# Fitting a nanobody to an acidic patch on a cyclic nucleotide-binding protein

A surface rich in aspartate and glutamate is awkward to bind, because water already serves its carboxylates well and a binder must replace whatever it displaces. This site, on a bacterial cyclic nucleotide-binding domain-containing protein, spreads such groups over loops and helices, mixed with prolines and an arginine. The binder is a 112-residue nanobody.

Target sequence: MKQELGLLHYLDAAEVDQIGCYFARRVATEGEVLWQEGDPCDYLAFITAGRIEVKKQTEFPGRQVIVGIYGPGSIAGELCIVDGEPRAVTAVAVEPTTLITLTRTELDRLLDEHPRVGGHFLQGILGRVSLRLRKSFDRLAELF

Starting nanobody: EVQLVESGGGLVQAGGSLRLSCVASGIISSRSIMAWYRQPPGNERDWVATIPLSIGTYADSVKGRFTVSRDNAKNTLYLQMNSLEPEDTATYYCWDSSNSIWGQGTLVTVSS

Folding the sequences together gives this model.
Amino acid sequence: MKQELGLLHYLDAAEVDQIGCYFARRVATEGEVLWQEGDPCDYLAFITAGRIEVKKQTEFPGRQVIVGIYGPGSIAGELCIVDGEPRAVTAVAVEPTTLITLTRTELDRLLDEHPRVGGHFLQGILGRVSLRLRKSFDRLAELF
Amino acid sequence: EVQLVESGGGLVQAGGSLRLSCVASGIISSRSIMAWYRQPPGNERDWVATIPLSIGTYADSVKGRFTVSRDNAKNTLYLQMNSLEPEDTATYYCWDSSNSIWGQGTLVTVSS
């Protein structure tokens, strides 16, 4: 818990201790579907061990393409938990995988009960999104 | 425990309009993101619209024709559906993110 949340760079050890009770641990077996594209987004997850493939439906029914692989230190669902849009991809554990999850319900509680620490948590999330977006720009530049 | 009840569905001709309502039996947090989904006959549930506060976002298939709104004082979510097409035929569900609950659904049938 502390190690995973400390990766956000905006929470100190005391702050991590304060908010740890809002998170839950989950273990996924190989082949387990965590969510499907189009599902409502009601939790985000930190991957602590294992590997998740994320897939998107092609124009042909029943055909999916892998668009990413998430390993330890990755966060999934951080965008849709905030904007309320459906899951953009299907997520499948491709080996035994351990997650730390935060539901929308608990996120709302965290923000109500600890708004300053919740703000730091959200800053950490925004930092991770910014890094991912910058890397995407670099990849697009490489295609030309 | 909060329950969601949709209403306003029915039979309408193509080009027509309907307004759906979703009433909550208890207090829904103003932080809660609310949404409409629909399930066409024999198909999976599709996202329709989401409203985090006052401004909605929409699936491409309904953008410009549907408007989502909410009245927190009445614990009610609305979906105004205009220029209805036969492919809009579905059972419409509301969803509340803070409680992660669904309504029971209201059937909309659009005849050509």

Every structure and binding effect here comes from computation, not experiment. Numbering runs sequentially along each chain, not by an antibody scheme. Substitutions are always in the nanobody, and each variant is compared with the parent sequence, the best design so far.

1. Would Thr57→Pro with Ser97→Thr be a step backward? Yes, predicted binding worsens. In the parent, Thr57 in CDR2 hydrogen-bonds to target Glu85, while Ser97 in CDR3 only grazes target Arg104 and Thr105. Proline cannot donate that bond, but the variant has no reliable pose, and neither substitution can be blamed alone.

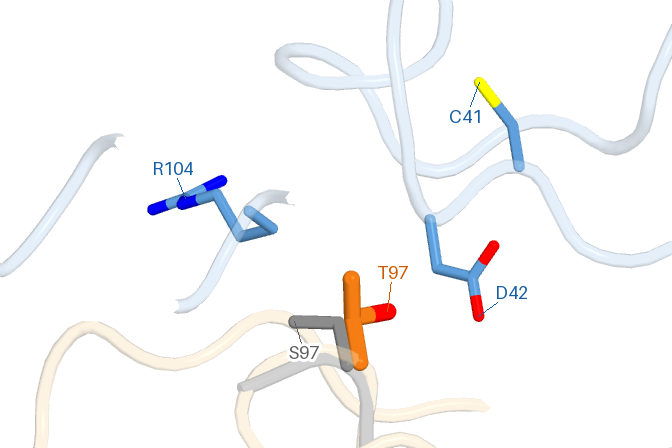
Ser97→Thr near target Cys41, Asp42 and Arg104, with the old side chain gray, the new one orange and target residues blue. Throughout, dashed lines are the polar contacts of just the one model drawn; only those that persist from model to model count as bonds in the text.

2. Is Ser98→Asp with Ser100→Thr an improvement on the parent? No, it is predicted to bind less well. These CDR3 serines hydrogen-bond to target Asp108 and Asp42, respectively. The variant cannot be placed confidently. An aspartate facing Asp108 may be repelled, though the threonine could also contribute.

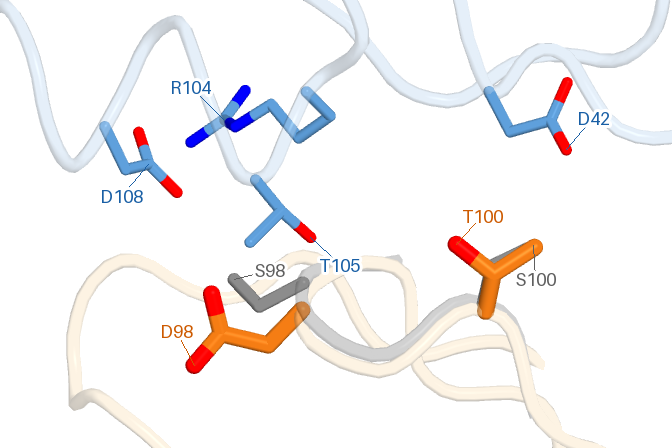
Ser98→Asp and Ser100→Thr with target Asp42, Arg104, Thr105 and Asp108.

3. Does Arg31→Tyr hurt binding? Yes, modelled binding suffers. Arg31 in CDR1 forms a salt bridge with target Asp112 and a hydrogen bond from its backbone to target Arg104. Tyrosine gives up the positive charge, which may explain why no convincing pose emerges.

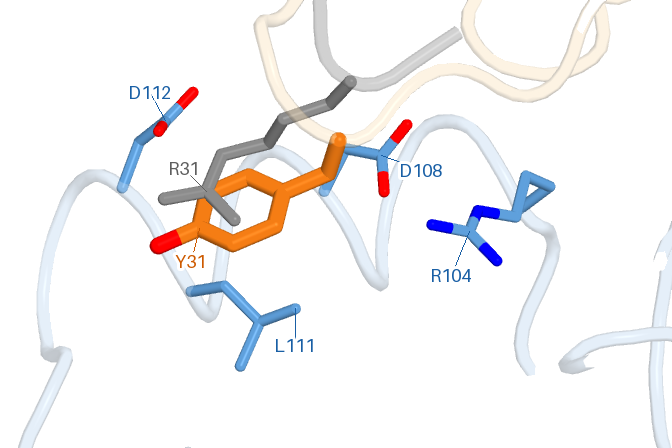
Arg31→Tyr with target Arg104, Asp108, Leu111 and Asp112.

4. Does Thr50→Ser with Thr57→Arg improve affinity? Yes, predicted affinity rises. Ser50 in CDR2 keeps threonine's packing and hydrogen bond to the backbone of target Gly84. Arg57 replaces a hydrogen bond to target Glu85 with a salt bridge, lies against that residue and Asp83, and bonds to the Asp83 backbone. Nearby, nanobody Pro52 gains contact with Asp83, while Ile33 trades it for target Val82. A long cation on an acidic loop is a plausible cause, although it is not tested alone. Both substitutions join the parent.

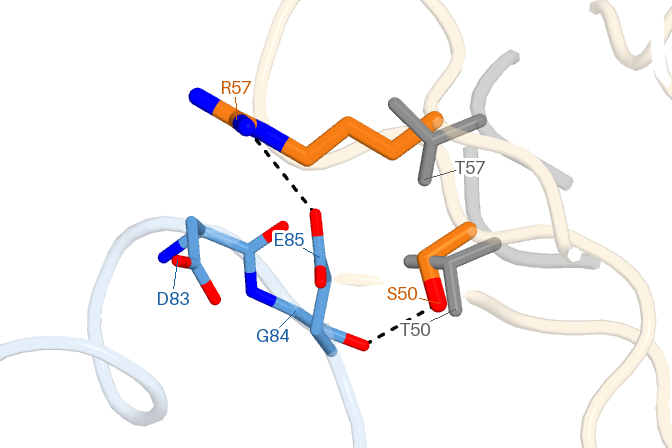
Thr50→Ser and Thr57→Arg with target Asp83, Gly84 and Glu85.

5. Is Ser29→His with Ser98→Thr a gain-of-binding variant? Yes, it gains binding in the model. Ser29 in CDR1 has no stable partner, whereas histidine reaches target Asp108 and Asp112 and hydrogen-bonds to the latter. Thr98 keeps serine's bonds to target Thr105 and Asp108 and adds packing against Asp108. Nanobody Arg31 also gains a salt bridge to Asp108. The pair seems to cover this acidic helix more fully, and both are carried forward.

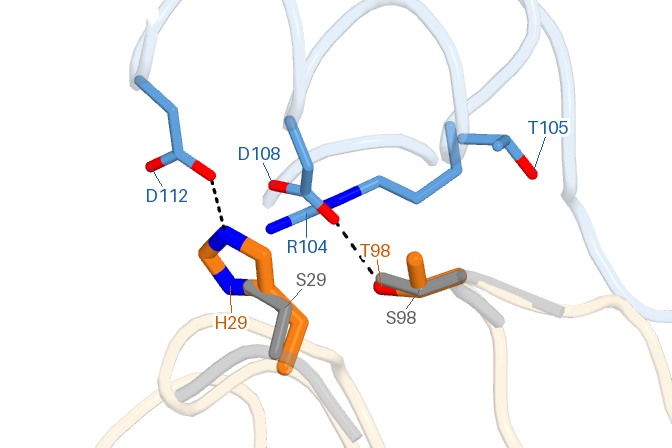
Ser29→His and Ser98→Thr with target Arg104, Thr105, Asp108 and Asp112.

6. Would Ser97→Arg set the binder back? Yes, predicted binding worsens sharply. Ser97 now just brushes target Asp42 and Arg104. Arginine could in principle pair with the aspartate, but the model finds no dependable pose, perhaps because so long a side chain crowds the space beside Arg104.

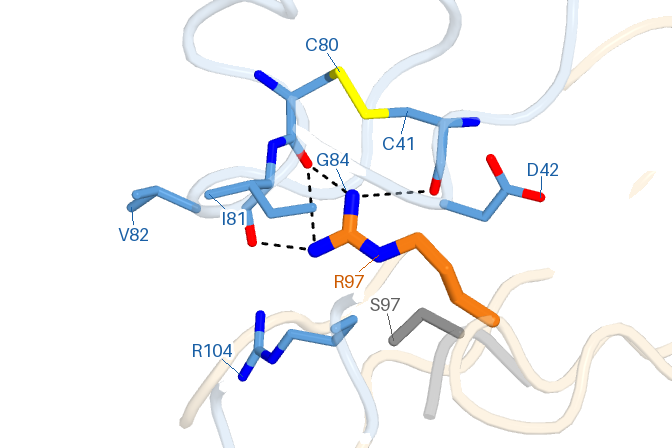
Ser97→Arg with target Asp42, Cys80, Ile81 and Arg104.

7. Does Trp95→Glu improve on the parent? No, it is a large predicted step backward. Trp95 in CDR3 rests against target Pro40, Cys41 and Asp42, and aromatic rings are good partners for proline. Glutamate removes the ring and brings negative charge toward Asp42. Either could account for the uncertain pose.

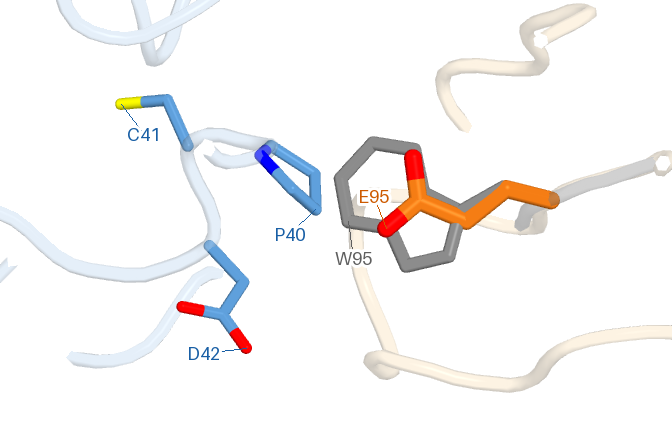
Trp95→Glu, laid onto the earlier design's pose, with target Pro40, Cys41 and Asp42.

8. Before ordering Ser97→Trp, should we expect it to hurt? Yes, computed binding suffers badly. Serine's light contact with target Asp42 and Arg104 gives way to no trustworthy pose. Since a neutral bulky residue fares as poorly as a charged one, lack of room is the simplest inference.

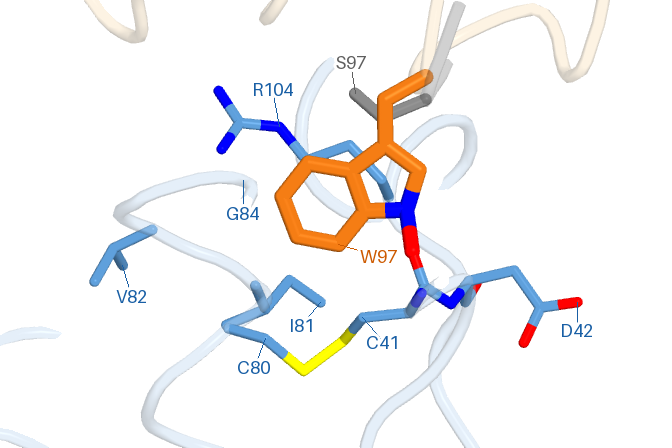
Ser97→Trp with target Asp42, Cys80, Ile81 and Arg104.

9. Does Arg57→Asn with Trp95→Leu raise affinity? No, predicted affinity drops steeply. Asparagine cannot reproduce the salt bridge to target Glu85, and leucine offers target Pro40 less surface than tryptophan does. The binding geometry is unresolved, and the two effects cannot be separated.

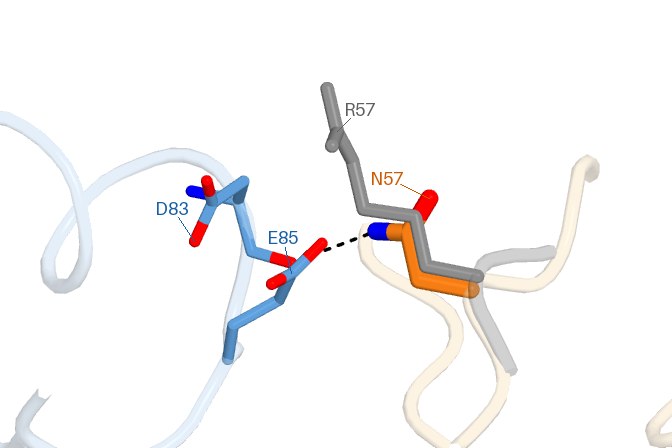
Arg57→Asn with target Asp83 and Glu85.

10. Should Ile33→Ser count as a gain? No, it loses predicted binding. Ile33 in CDR1 nestles against target Val82, Gly84 and Arg104, while serine only skims the latter two. Nanobody Arg31 also loses its salt bridge to target Asp108. Serine probably leaves this spot underfilled.

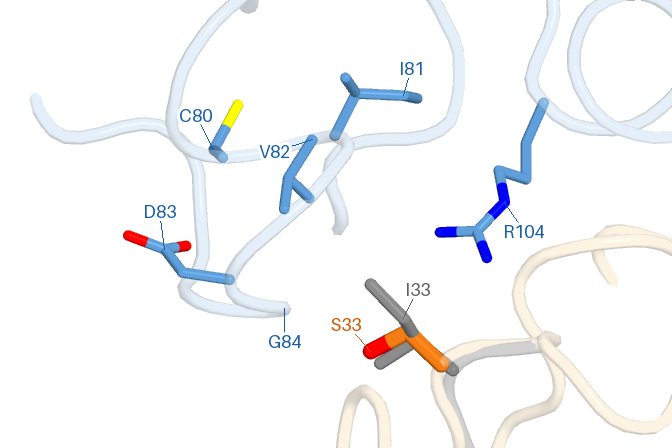
Ile33→Ser with target Val82, Gly84 and Arg104.

11. Would Trp95→His be a step backward? Yes, a large one in the prediction. Histidine keeps an aromatic ring to offer target Pro40, Cys41 and Asp42, but a smaller, more polar one, and no firm pose results. Aromaticity alone appears insufficient.

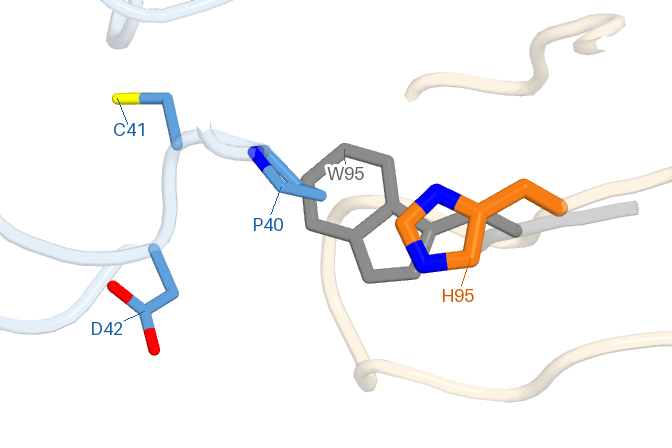
Trp95→His with target Pro40, Cys41 and Asp42.

12. Is Trp95→Ser better than the parent? No, it is expected to bind far more weakly. Serine removes almost all the surface that meets target Pro40 and its neighbors, and the pose is again unreliable. Because serine is uncharged, lost packing is the likely common thread at this position.

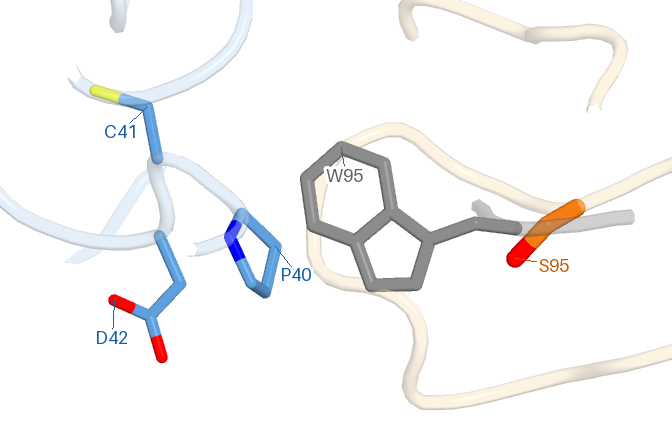
Trp95→Ser with target Pro40, Cys41 and Asp42.

13. Does Arg31→Tyr hurt in the current parent? Yes, predicted binding suffers greatly. Here Arg31 forms salt bridges with target Asp108 and Asp112 and touches Leu111. Tyrosine keeps the backbone bond to target Arg104, leans on Asp108 and hydrogen-bonds to Asp112, but cannot pair charges. Nanobody His29 also loses its Asp108 packing and Asp112 bond, so the cost may extend along CDR1.

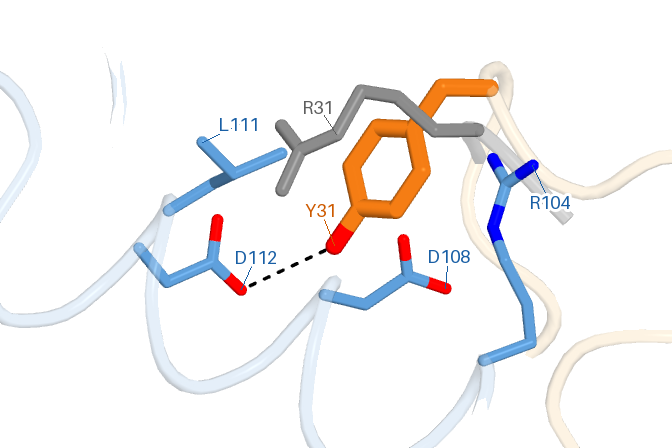
Arg31→Tyr with target Arg104, Asp108, Leu111 and Asp112.

14. Does Arg31→Lys with Ser97→Asn strengthen binding? No, modelled affinity falls a long way. Despite its charge, lysine loses the contacts with target Asp108, Leu111 and Asp112, keeping only the backbone bond to Arg104. Asn97 presses on Arg104 more than serine does, while nanobody Ser100 loses packing against target Asp42. Arginine's broad guanidinium group may matter, but Asn97 could share the blame.

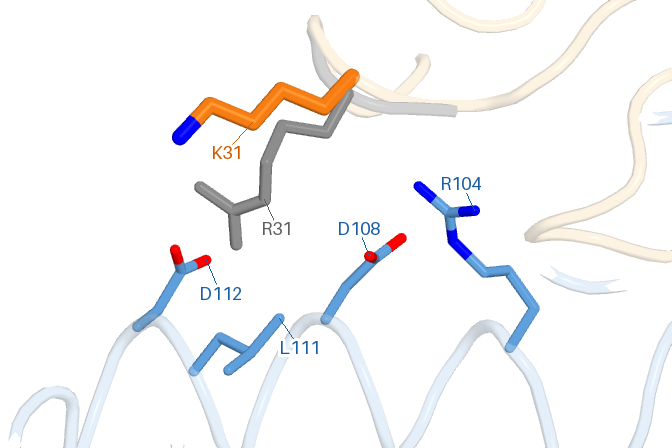
Arg31→Lys with target Arg104, Asp108, Leu111 and Asp112.

15. Is Pro52→Val a gain-of-binding variant? Yes, predicted binding improves. Pro52 in CDR2 sits against target Asp83, whereas valine only grazes Val82, Asp83 and Arg104. Nanobody Ser97 gains packing on target Arg104 and a bond from its backbone to Thr105, yet Arg31 loses its salt bridges. Removing proline may let the binder settle differently, but the contacts do not clearly explain the gain. Val52 enters the parent.

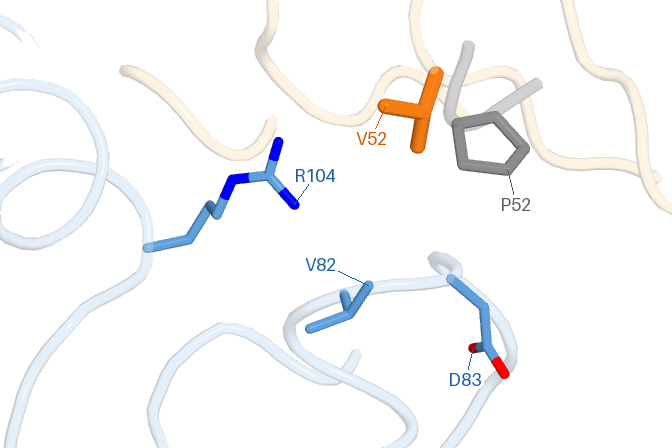
Pro52→Val with target Val82, Asp83 and Arg104.

16. Would Ile33→Phe be a step backward? Yes, computed binding worsens. Isoleucine touches both Gly84 and Arg104 of the target, while phenylalanine keeps only Gly84. Both a smaller and a larger residue weaken the Arg104 contact, suggesting that isoleucine's shape is what fits.

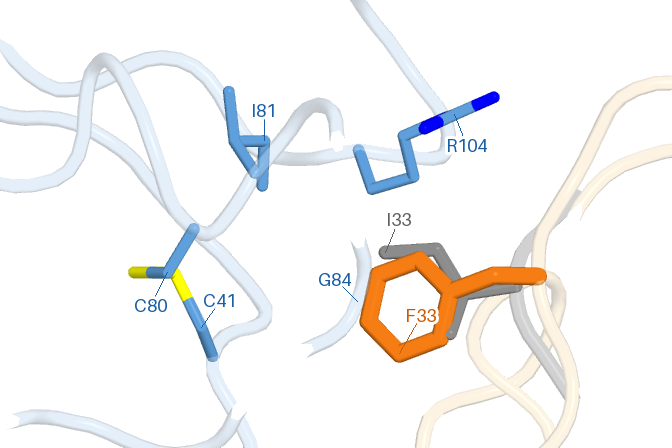
Ile33→Phe with target Cys80, Ile81, Gly84 and Arg104.

The best design carries Ser29→His, Thr50→Ser, Pro52→Val, Thr57→Arg and Ser98→Thr. It is predicted to bind far better than the starting nanobody, with moderate confidence in the modelled interface.

Final nanobody: EVQLVESGGGLVQAGGSLRLSCVASGIIHSRSIMAWYRQPPGNERDWVASIVLSIGRYADSVKGRFTVSRDNAKNTLYLQMNSLEPEDTATYYCWDSTNSIWGQGTLVTVSS

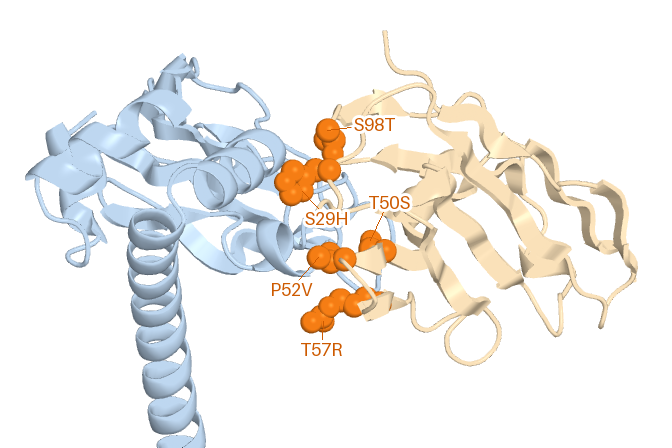
The whole final complex, with the target pale blue, the binder pale orange and side chains that differ from the start as orange spheres.

So what does this target want? Over its Pro40 loop, the predictions favor a broad aromatic surface: nanobody Trp95, flanked by framework Tyr37 and Trp102, with Ser100 bonding to target Asp42. At the loop around target Glu85, they favor Arg57 together with a small hydroxyl at nanobody position 50, alongside framework Trp47, and valine over proline at 52.

Along the target helix from Arg104 to Asp112, the predictions favor His29 paired with Thr98, a branched aliphatic Ile33 and a small Ser97. They also favor keeping Arg31, although its salt bridges are absent from the final model and so may not be the whole reason. They argue against shrinking Trp95, putting bulk at 97, resizing Ile33 and, more tentatively, adding acidic side chains opposite the target's own.